# Nanobody design against a bacterial TIGR04076 family protein

The target, a bacterial TIGR04076 family protein or one domain of it: MYLSAKTLKIRVYDIKGNCPIYKLNQIFYVKNGYILESDINLCMHSLASIMPYYIALSRGIDPRELNIGDKNNQAYVQCLDPCDKTKGGTVTFEITIENFN

The starting binder, a 122-residue nanobody: QVQLQESGGGLVQAGGSLRLSCAASGTITFIIRMGWYRQAPGKERELVASISGGGYTDYADSVKGRFTISRDNAKNTVYLQMNSLKPEDTAVYYCAVRALDLDNFLPPVEYWGQGTQVTVSS

In silico complex, binder last:
Amino acid sequence: MYLSAKTLKIRVYDIKGNCPIYKLNQIFYVKNGYILESDINLCMHSLASIMPYYIALSRGIDPRELNIGDKNNQAYVQCLDPCDKTKGGTVTFEITIENFN
Amino acid sequence: QVQLQESGGGLVQAGGSLRLSCAASGTITFIIRMGWYRQAPGKERELVASISGGGYTDYADSVKGRFTISRDNAKNTVYLQMNSLKPEDTAVYYCAVRALDLDNFLPPVEYWGQGTQVTVSS
């Protein structure tokens, strides 16, 4: 039986410095394994950190197998913004694989 | 086409032990996880223990310290060692395998065994 691609809930977990785009606990989603759904503006610089992982995570690959988490359903990725040079913030996203079990 | 066959169930007194085995036959290309689920009458099926493709294990709180999941990769077989069994462990136990299809862009496929009865008497 084929499973659906898992929904990824992406939450702003931590911000170091000043981020002009994100606030703590803002949430957006990857649906169906490829649809980015958001009610907020998304920073293109920060999305790069999600790109390497969203396919595997939406297929239910354990974040510990990817070395980006310490549980079977939560991953953590950090924004690639060189904050000291851009006067921006360093954002860490928590990515939860919904309905993992 | 993959088929899963559970074995090792039966009747045991409280405090006893059982070892369940689940052998997979057929072609499985990429295993995401293998696991054991259980369903008691009138209850929903629940995850008991799982092991990821790279060997990370997870357990339901109710079985931690009593049950151990392991696998033999060469035989595509997963085991559940159940110690210190309690009457509340009585259920049908199902083996399940979640795997990627041949095309990594397709959704995962999940295979289920037919189940094996475990009965723990007081």
């Amino acid at each position: 039986m084929y499973l659906s691609a898992k929904t990824l809930k992406i939450r702003v977990y931590d911000i170091k410095g000043n981020c002009p785009i994100y606030k703590l606990n803002q949430i957006f989603y990857v649906k169906n394994g490829y649809i980015l759904e958001s009610d907020i503006n998304l920073c293109m610089h920060s999305l790069a950190s999600i790109m390497p992982y969203y396919i595997a995570l939406s297929r239910g690959i354990d974040p510990r197998e990817l070395n980006i988490g310490d549980k079977n359903n939560q991953a953590y990725v950090q924004c690639l913004d060189p904050c000291d040079k851009t006067k921006g913030g360093t954002v860490t996203f928590e990515i939860t694989i919904e309905n993992f079990n | 086409q993959v088929q899963l066959q559970e074995s090792g169930g039966g009747l045991v007194q409280a405090g006893g032990s059982l070892r369940l085995s689940c052998a997979a036959s057929g072609t499985i290309t990429f295993i995401i996880r293998m696991g054991w689920y259980r369903q008691a009458p009138g209850k929903e099926r629940e995850l008991v223990a799982s092991i990821s493709g790279g060997g990370y294990t997870d357990y339901a709180d109710s079985v931690k310290g009593r049950f151990t999941i392991s696998r033999d990769n060469a035989k595509n077989t997963v085991y559940l060692q159940m110690n210190s069994l309690k009457p509340e462990d009585t259920a049908v136990y199902y083996c399940a395998v979640r795997a990627l299809d041949l095309d990594n862009f397709l959704p995962p496929v999940e295979y289920w065994g037919q189940g094996t009865q475990v009965t723990v008497s007081s």

The site combined the target's N-terminal strand (M1 to L3) and nearby K6, a helix and loop stretch from R59 to E65, N72, and the C-terminal end around F100. At the start, the binder's CDR3 paired with the strand and reached R59, CDR2 faced R64 and E65, and CDR1 touched I61 and F100. Numbering runs sequentially along each chain, without an antibody scheme.

Every structure and binding outcome here was predicted by computation, and none was measured. Each variant was made from, and compared with, the best design up to that point, called the working design.

## R to F at position 98, P to M at 108, V to I at 109

These CDR3 replacements gave a predicted gain and became the working design. Binder R98 had hydrogen-bonded to the target's F100 backbone but sat near the like-charged K6, whereas F98 lay against target N101. M108 kept the backbone pairing with target L3 and extended its side-chain contacts from R59 to L3, A5 and K6. I109 reached target M1 as well as Y2. Less repulsion and broader packing probably helped, though no one replacement can be credited.

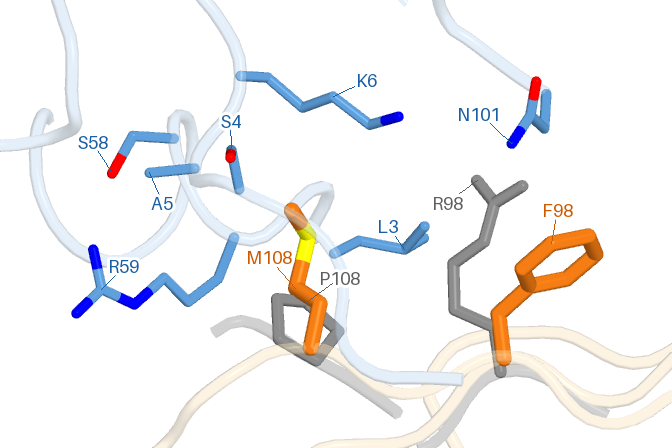
P to M at 108 and R to F at 98 near target L3, K6, R59 and N101, with old side chains gray, new ones orange and target residues blue. The close-ups each come from a single predicted structure, whose polar contacts are dashed; only those that persist from model to model count as bonds in the text.

## L to G at position 100, F to W at 105, E to R at 110

The modelled interface deteriorated sharply with these CDR3 replacements, and the binder could not be placed reliably. Binder L100 had rested on target R59, F105 had only grazed it, and E110 had paired with the M1 backbone. Glycine removed a packing side chain and arginine added positive charge toward target K6, either of which may have hurt.

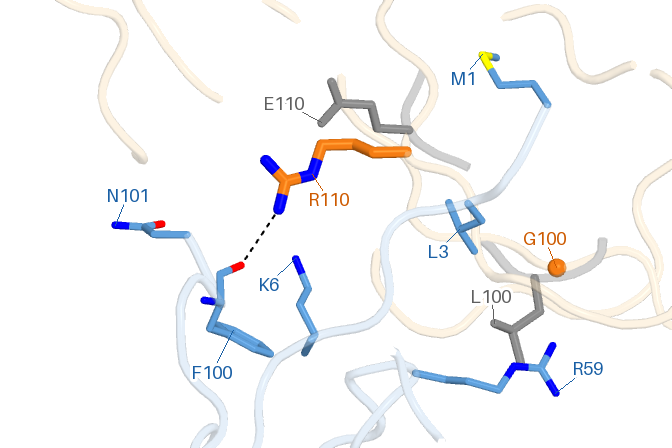
E to R at 110 and L to G at 100, with target M1, L3, K6 and R59.

## I to T at position 32, R to G at 33, E to F at 110

This variant came out far behind in the prediction, again without a dependable pose. In CDR1, I32 had contacted target I61, while R33 had lain on target F100 and bonded to the N101 backbone. Shrinking both plausibly weakened that anchor, although E110 at the strand pairing changed too.

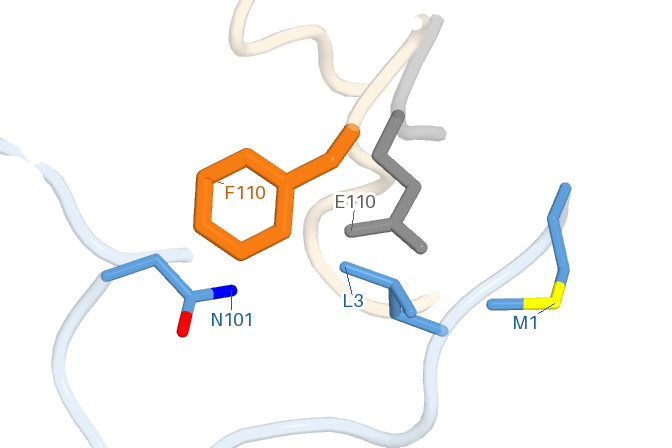
E to F at 110 near target M1, L3 and N101, with the variant superposed on the earlier design's pose.

## F to G at position 30, G to Y at 54

The prediction was essentially unchanged, and the working design stayed. In CDR2, Y54 kept glycine's backbone hydrogen bond to target E65 and added packing there. In CDR1, G30 gave up a marginal touch on target I61, and I32 lost its contact with that residue. These effects may have cancelled.

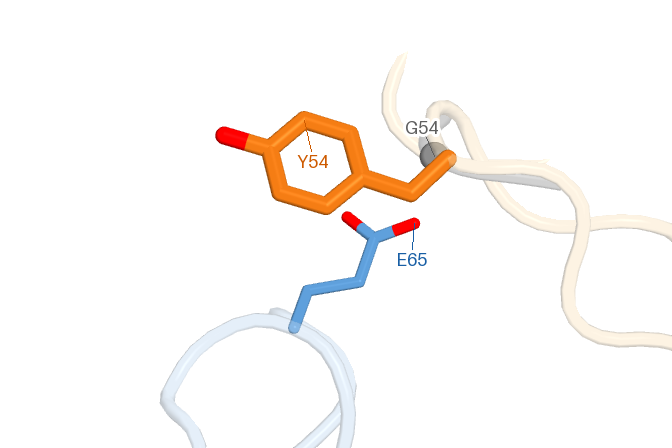
G to Y at 54 beside target E65.

## T to N at position 29, R to K at 33

This CDR1 pair produced a large predicted gain and was carried forward. Position 29 made no consistent target contact in either form. K33 still lay on target F100 but bonded to its backbone instead of that of N101. Nearby, binder F30 settled against target I61, and I32 added G60 and F100. The shorter lysine may have let the loop sit closer, though it was not tested alone.

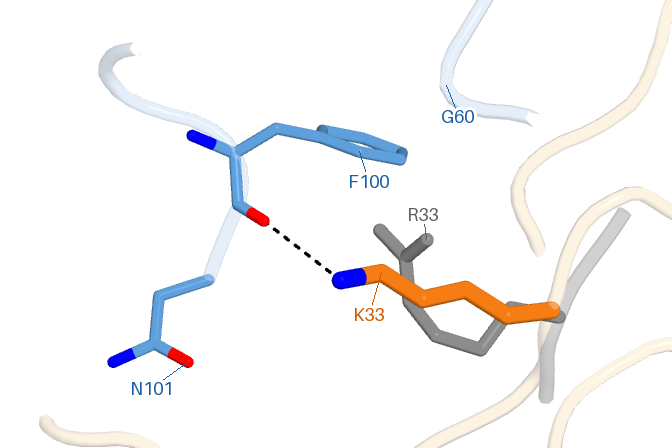
R to K at 33, with target G60, F100 and N101.

## T to V at position 57, I to T at 109

A large predicted loss followed. Position 57 in CDR2 only brushed target R64 before and after. In CDR3, the smaller, polar T109 lost isoleucine's contact with target Y2, and binder D101 also let go of that ring, while K33 lost its hydrogen bond. A new salt bridge from binder E110 to target K6 did not compensate, suggesting that nonpolar cover of Y2 mattered more.

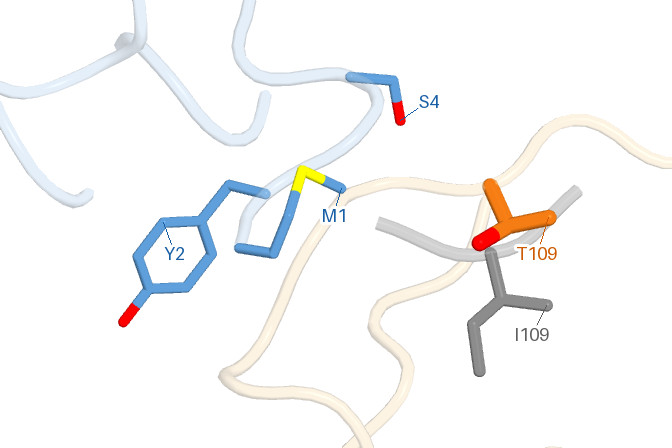
I to T at 109, with target M1, Y2 and S4.

## D to N at position 101, I to R at 109

The modelled interface deteriorated badly with this CDR3 pair. Both binder residues had contacted target Y2, D101 also through a hydrogen bond, and neither replacement did. M108 lost its backbone pairing with target L3, and the CDR1 contacts thinned. As with threonine, a polar residue at 109 accompanied a looser hold on the strand, though its own share was unclear.

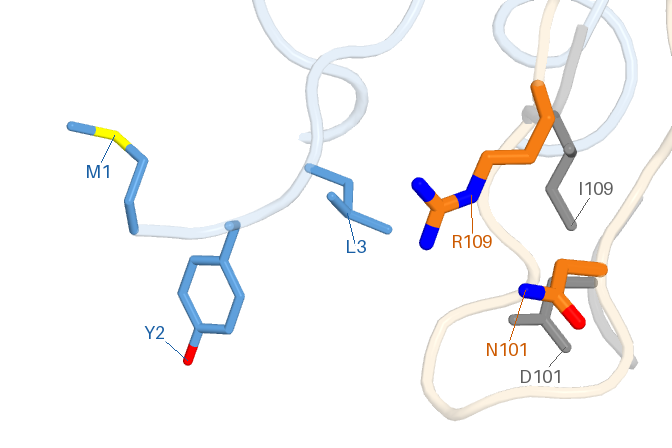
I to R at 109 and D to N at 101, near target M1, Y2 and L3.

## N to T at position 29, F to E at 98, M to V at 108

These replacements were predicted to diminish binding greatly. Position 29 remained out of contact. Binder F98, which by now lay against target L3 and F100, became a glutamate that formed a salt bridge with K6. V108 kept the backbone pairing but no longer packed against target L3 or K6, and CDR1 lost contacts too. The charge pair seemed a poor trade for nonpolar packing.

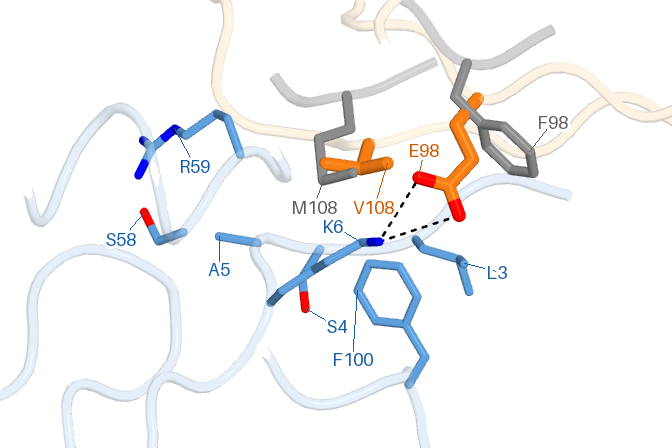
M to V at 108 and F to E at 98, with target L3, K6, R59 and F100.

## I to L at position 32, Y to F at 56

Although chemically conservative, this pair came out far behind in the prediction. In CDR1, L32 kept target I61 but lost G60 and F100, and binder F30 and K33 each lost a contact. In CDR2, F56 lay against target R64 and E65 as tyrosine had. Leucine's different branching may have unsettled CDR1, but a cost from the missing hydroxyl could not be excluded.

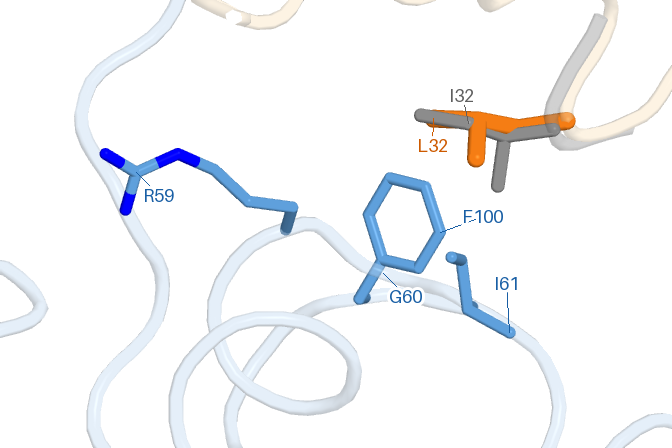
I to L at 32, with target R59, G60, I61 and F100.

## Y to A at position 56, F to W at 98

The predicted loss was large. Binder A56 reached target R64 but no longer E65. The bulkier W98 kept target F100 and lost L3, as M108 also did, and E110 stopped packing against target M1. One side chain was probably too small and the other perhaps too large.

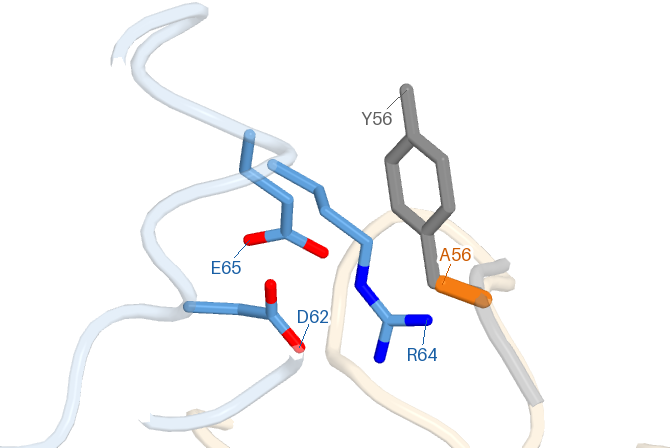
Y to A at 56, with target D62, R64 and E65.

## M to I at position 108

This single CDR3 replacement came out behind in the prediction. I108 retained the backbone pairing with target L3 and the contacts with K6, R59 and F100, but its side chain no longer met L3. Binder F30 also left target I61. Methionine's longer, unbranched chain apparently spanned this patch better.

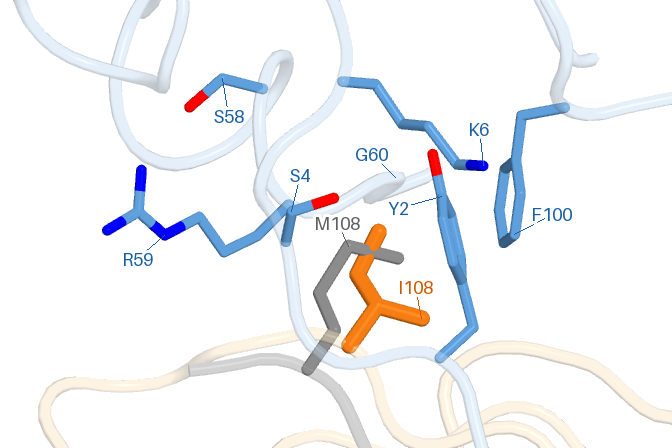
M to I at 108, with target Y2, K6, R59 and F100.

## Y to R at position 56

Alone, this CDR2 replacement was predicted to diminish binding severely. Tyrosine had covered target R64 and E65, whereas R56 contacted only R64 and formed no salt bridge with either nearby acid. Exchanging a flat ring for a positive charge beside another arginine probably explains the loss.

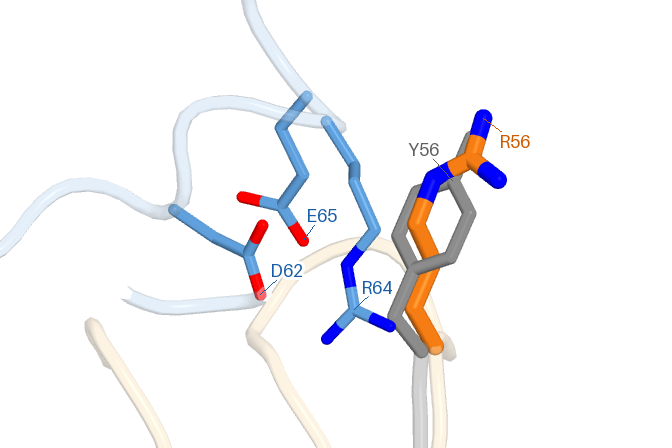
Y to R at 56, with target D62, R64 and E65.

## I to M at position 32, Y to R at 56

The variant fell far behind in the prediction and yielded no trustworthy pose. Binder I32 had contacted target G60, I61 and F100, and Y56 had covered R64 and E65. Because R56 was already costly alone, little could be concluded about methionine, except that it offered no rescue.

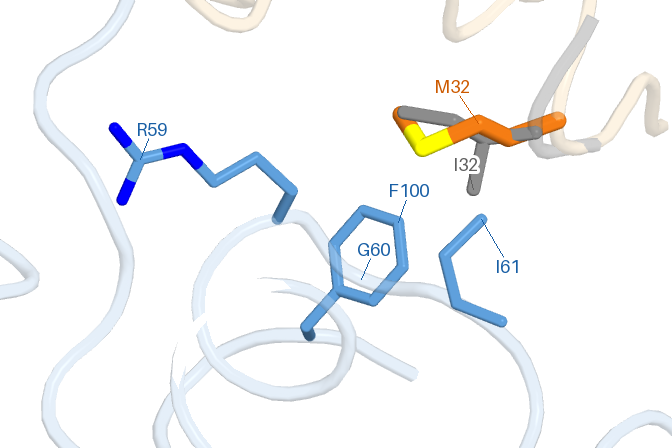
I to M at 32, with target R59, G60, I61 and F100.

## L to E at position 106

This CDR3 replacement brought a large predicted loss. The backbone of binder L106 had hydrogen-bonded to target R59, but E106 hardly reached that residue despite its opposite charge. Glutamate may have shifted the loop out of bonding position.

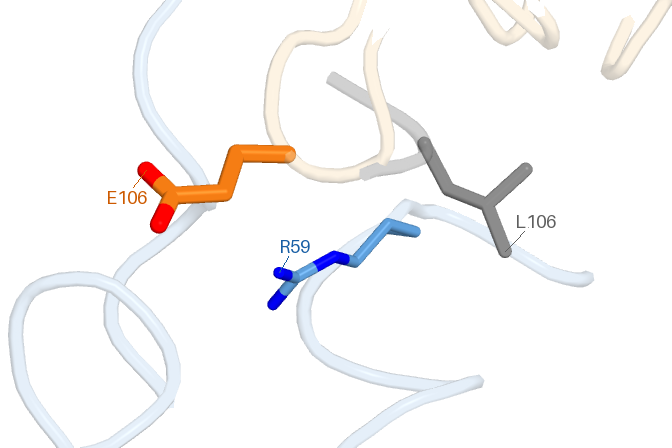
L to E at 106 near target R59, with the earlier binder superposed on the new pose.

## I to L at position 32, L to G at 106

The modelled interface deteriorated, though less than with glutamate at 106. G106 preserved the backbone bond to target R59, so that bond did not require leucine, but binder L100 lost its contact with R59. L32 again held only target I61, giving up G60 and F100. Either replacement could have contributed.

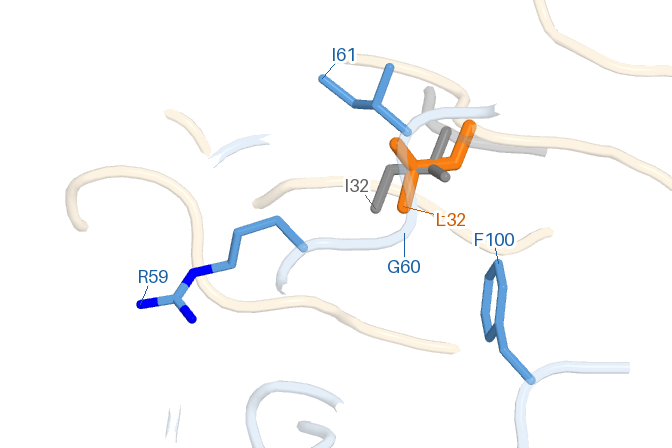
I to L at 32, with target R59, G60, I61 and F100.

## P to G at position 107, M to I at 108

This CDR3 pair gave a large predicted loss, beyond that of I108 alone. Binder P107 had lain against target Y2, while G107 only skimmed S4 and R59. The backbone pairings from 108 to target L3 and from E110 to M1 both disappeared, as did I109's contact with Y2. Proline's rigidity likely helped align the loop with the target strand.

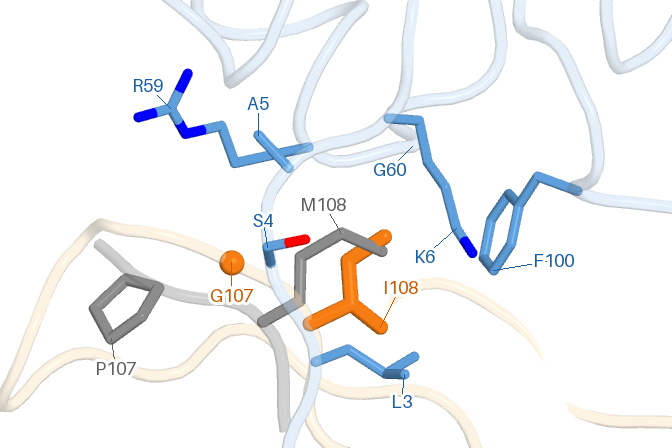
M to I at 108 and P to G at 107, with target L3, S4, K6 and R59.

## D to H at position 58

This CDR2 replacement was predicted to boost binding and joined the working design. Binder D58 had formed a salt bridge with target R64 but also sat close to the acidic D62. H58 shed both interactions and kept the contact with target N72, while the backbone of binder T57 gained a hydrogen bond to R64. Relief from repulsion, together with that bond, apparently outweighed the salt bridge.

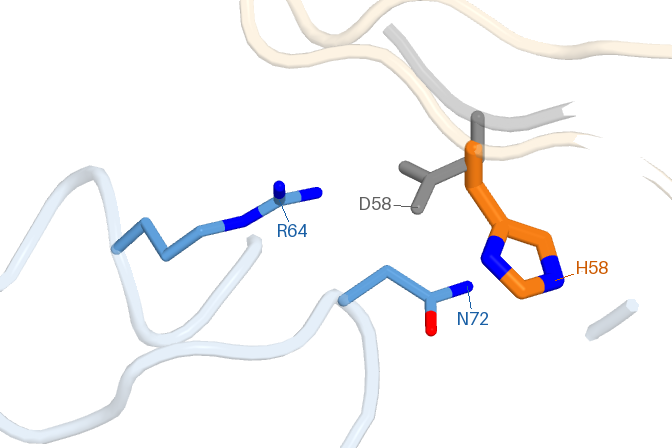
D to H at 58, with target R64 and N72.

## Y to G at position 56, L to F at 100, P to V at 107

The prediction showed a heavy loss, with no reliable placement of the binder. The original residues had contacted three target patches: Y56 at R64 and E65, L100 at R59, and P107 at Y2. Losing the tyrosine and proline fitted earlier losses, but the effect of phenylalanine could not be separated.

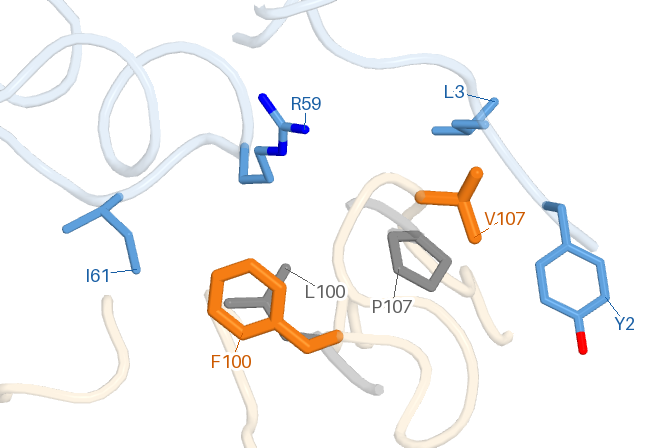
L to F at 100 and P to V at 107, with target Y2, L3, R59 and I61.

## M to S at position 34

This CDR1 replacement left predicted binding about level and was not kept. Neither side chain contacted the target consistently. Binder F30 lost its contact with target I61, which suggested that this contact was dispensable.

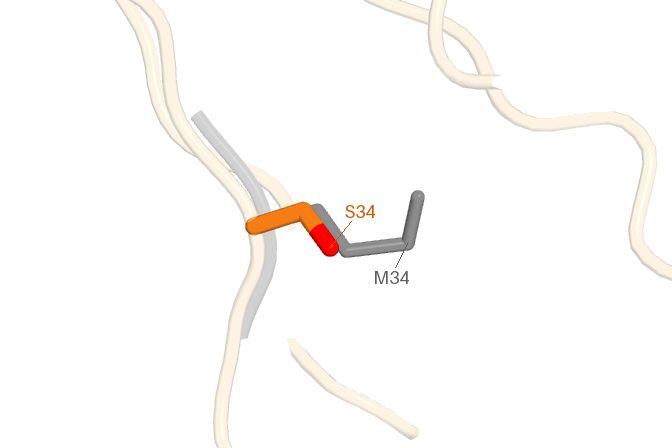
M to S at 34, with no target residue near enough to be shown.

## The final design and what the target favors

The best design overall was the variant that introduced H58: QVQLQESGGGLVQAGGSLRLSCAASGTINFIIKMGWYRQAPGKERELVASISGGGYTHYADSVKGRFTISRDNAKNTVYLQMNSLKPEDTAVYYCAVFALDLDNFLPMIEYWGQGTQVTVSS

It differed from the start by N29, K33, H58, F98, M108 and I109, and came out far ahead in the prediction, with moderate confidence in its interface. Framework residues Y37 and L47 also contacted target N101.

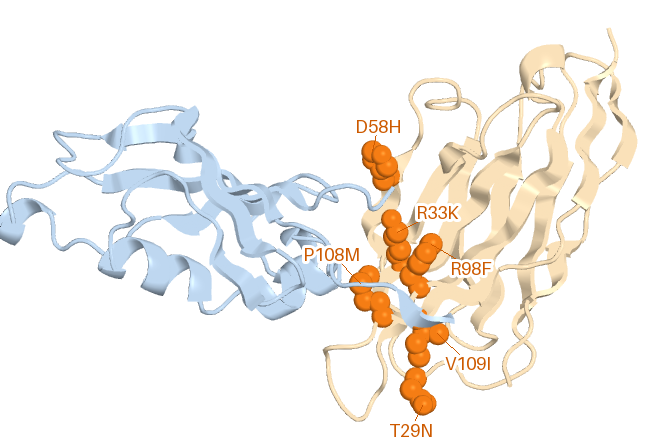
The final complex, with the target pale blue, the binder pale orange and side chains changed from the start as orange spheres.

The predictions favored a CDR3 whose backbone paired with target M1 and L3 through binder positions 110 and 108. Long, flexible M108 and aromatic F98 covered target L3 and F100, while rigid P107 and nonpolar I109 lay on Y2. L100 and the backbone of L106 held target R59. In CDR1, the preferred pair was branched I32 against target G60, I61 and F100, with K33 bonding to the F100 backbone. CDR2 did best with tyrosine at 56 across target R64 and E65, and histidine at 58 instead of an acid near D62.

Single replacements argued against arginine at 56, glutamate at 106 and isoleucine at 108. Combined ones argued, less firmly, against polar residues at 109, glycine at 107 and other side chains at 32. Overall, the predictions favored close packing and backbone hydrogen bonds, and new salt bridges to target K6 never made up for losing them.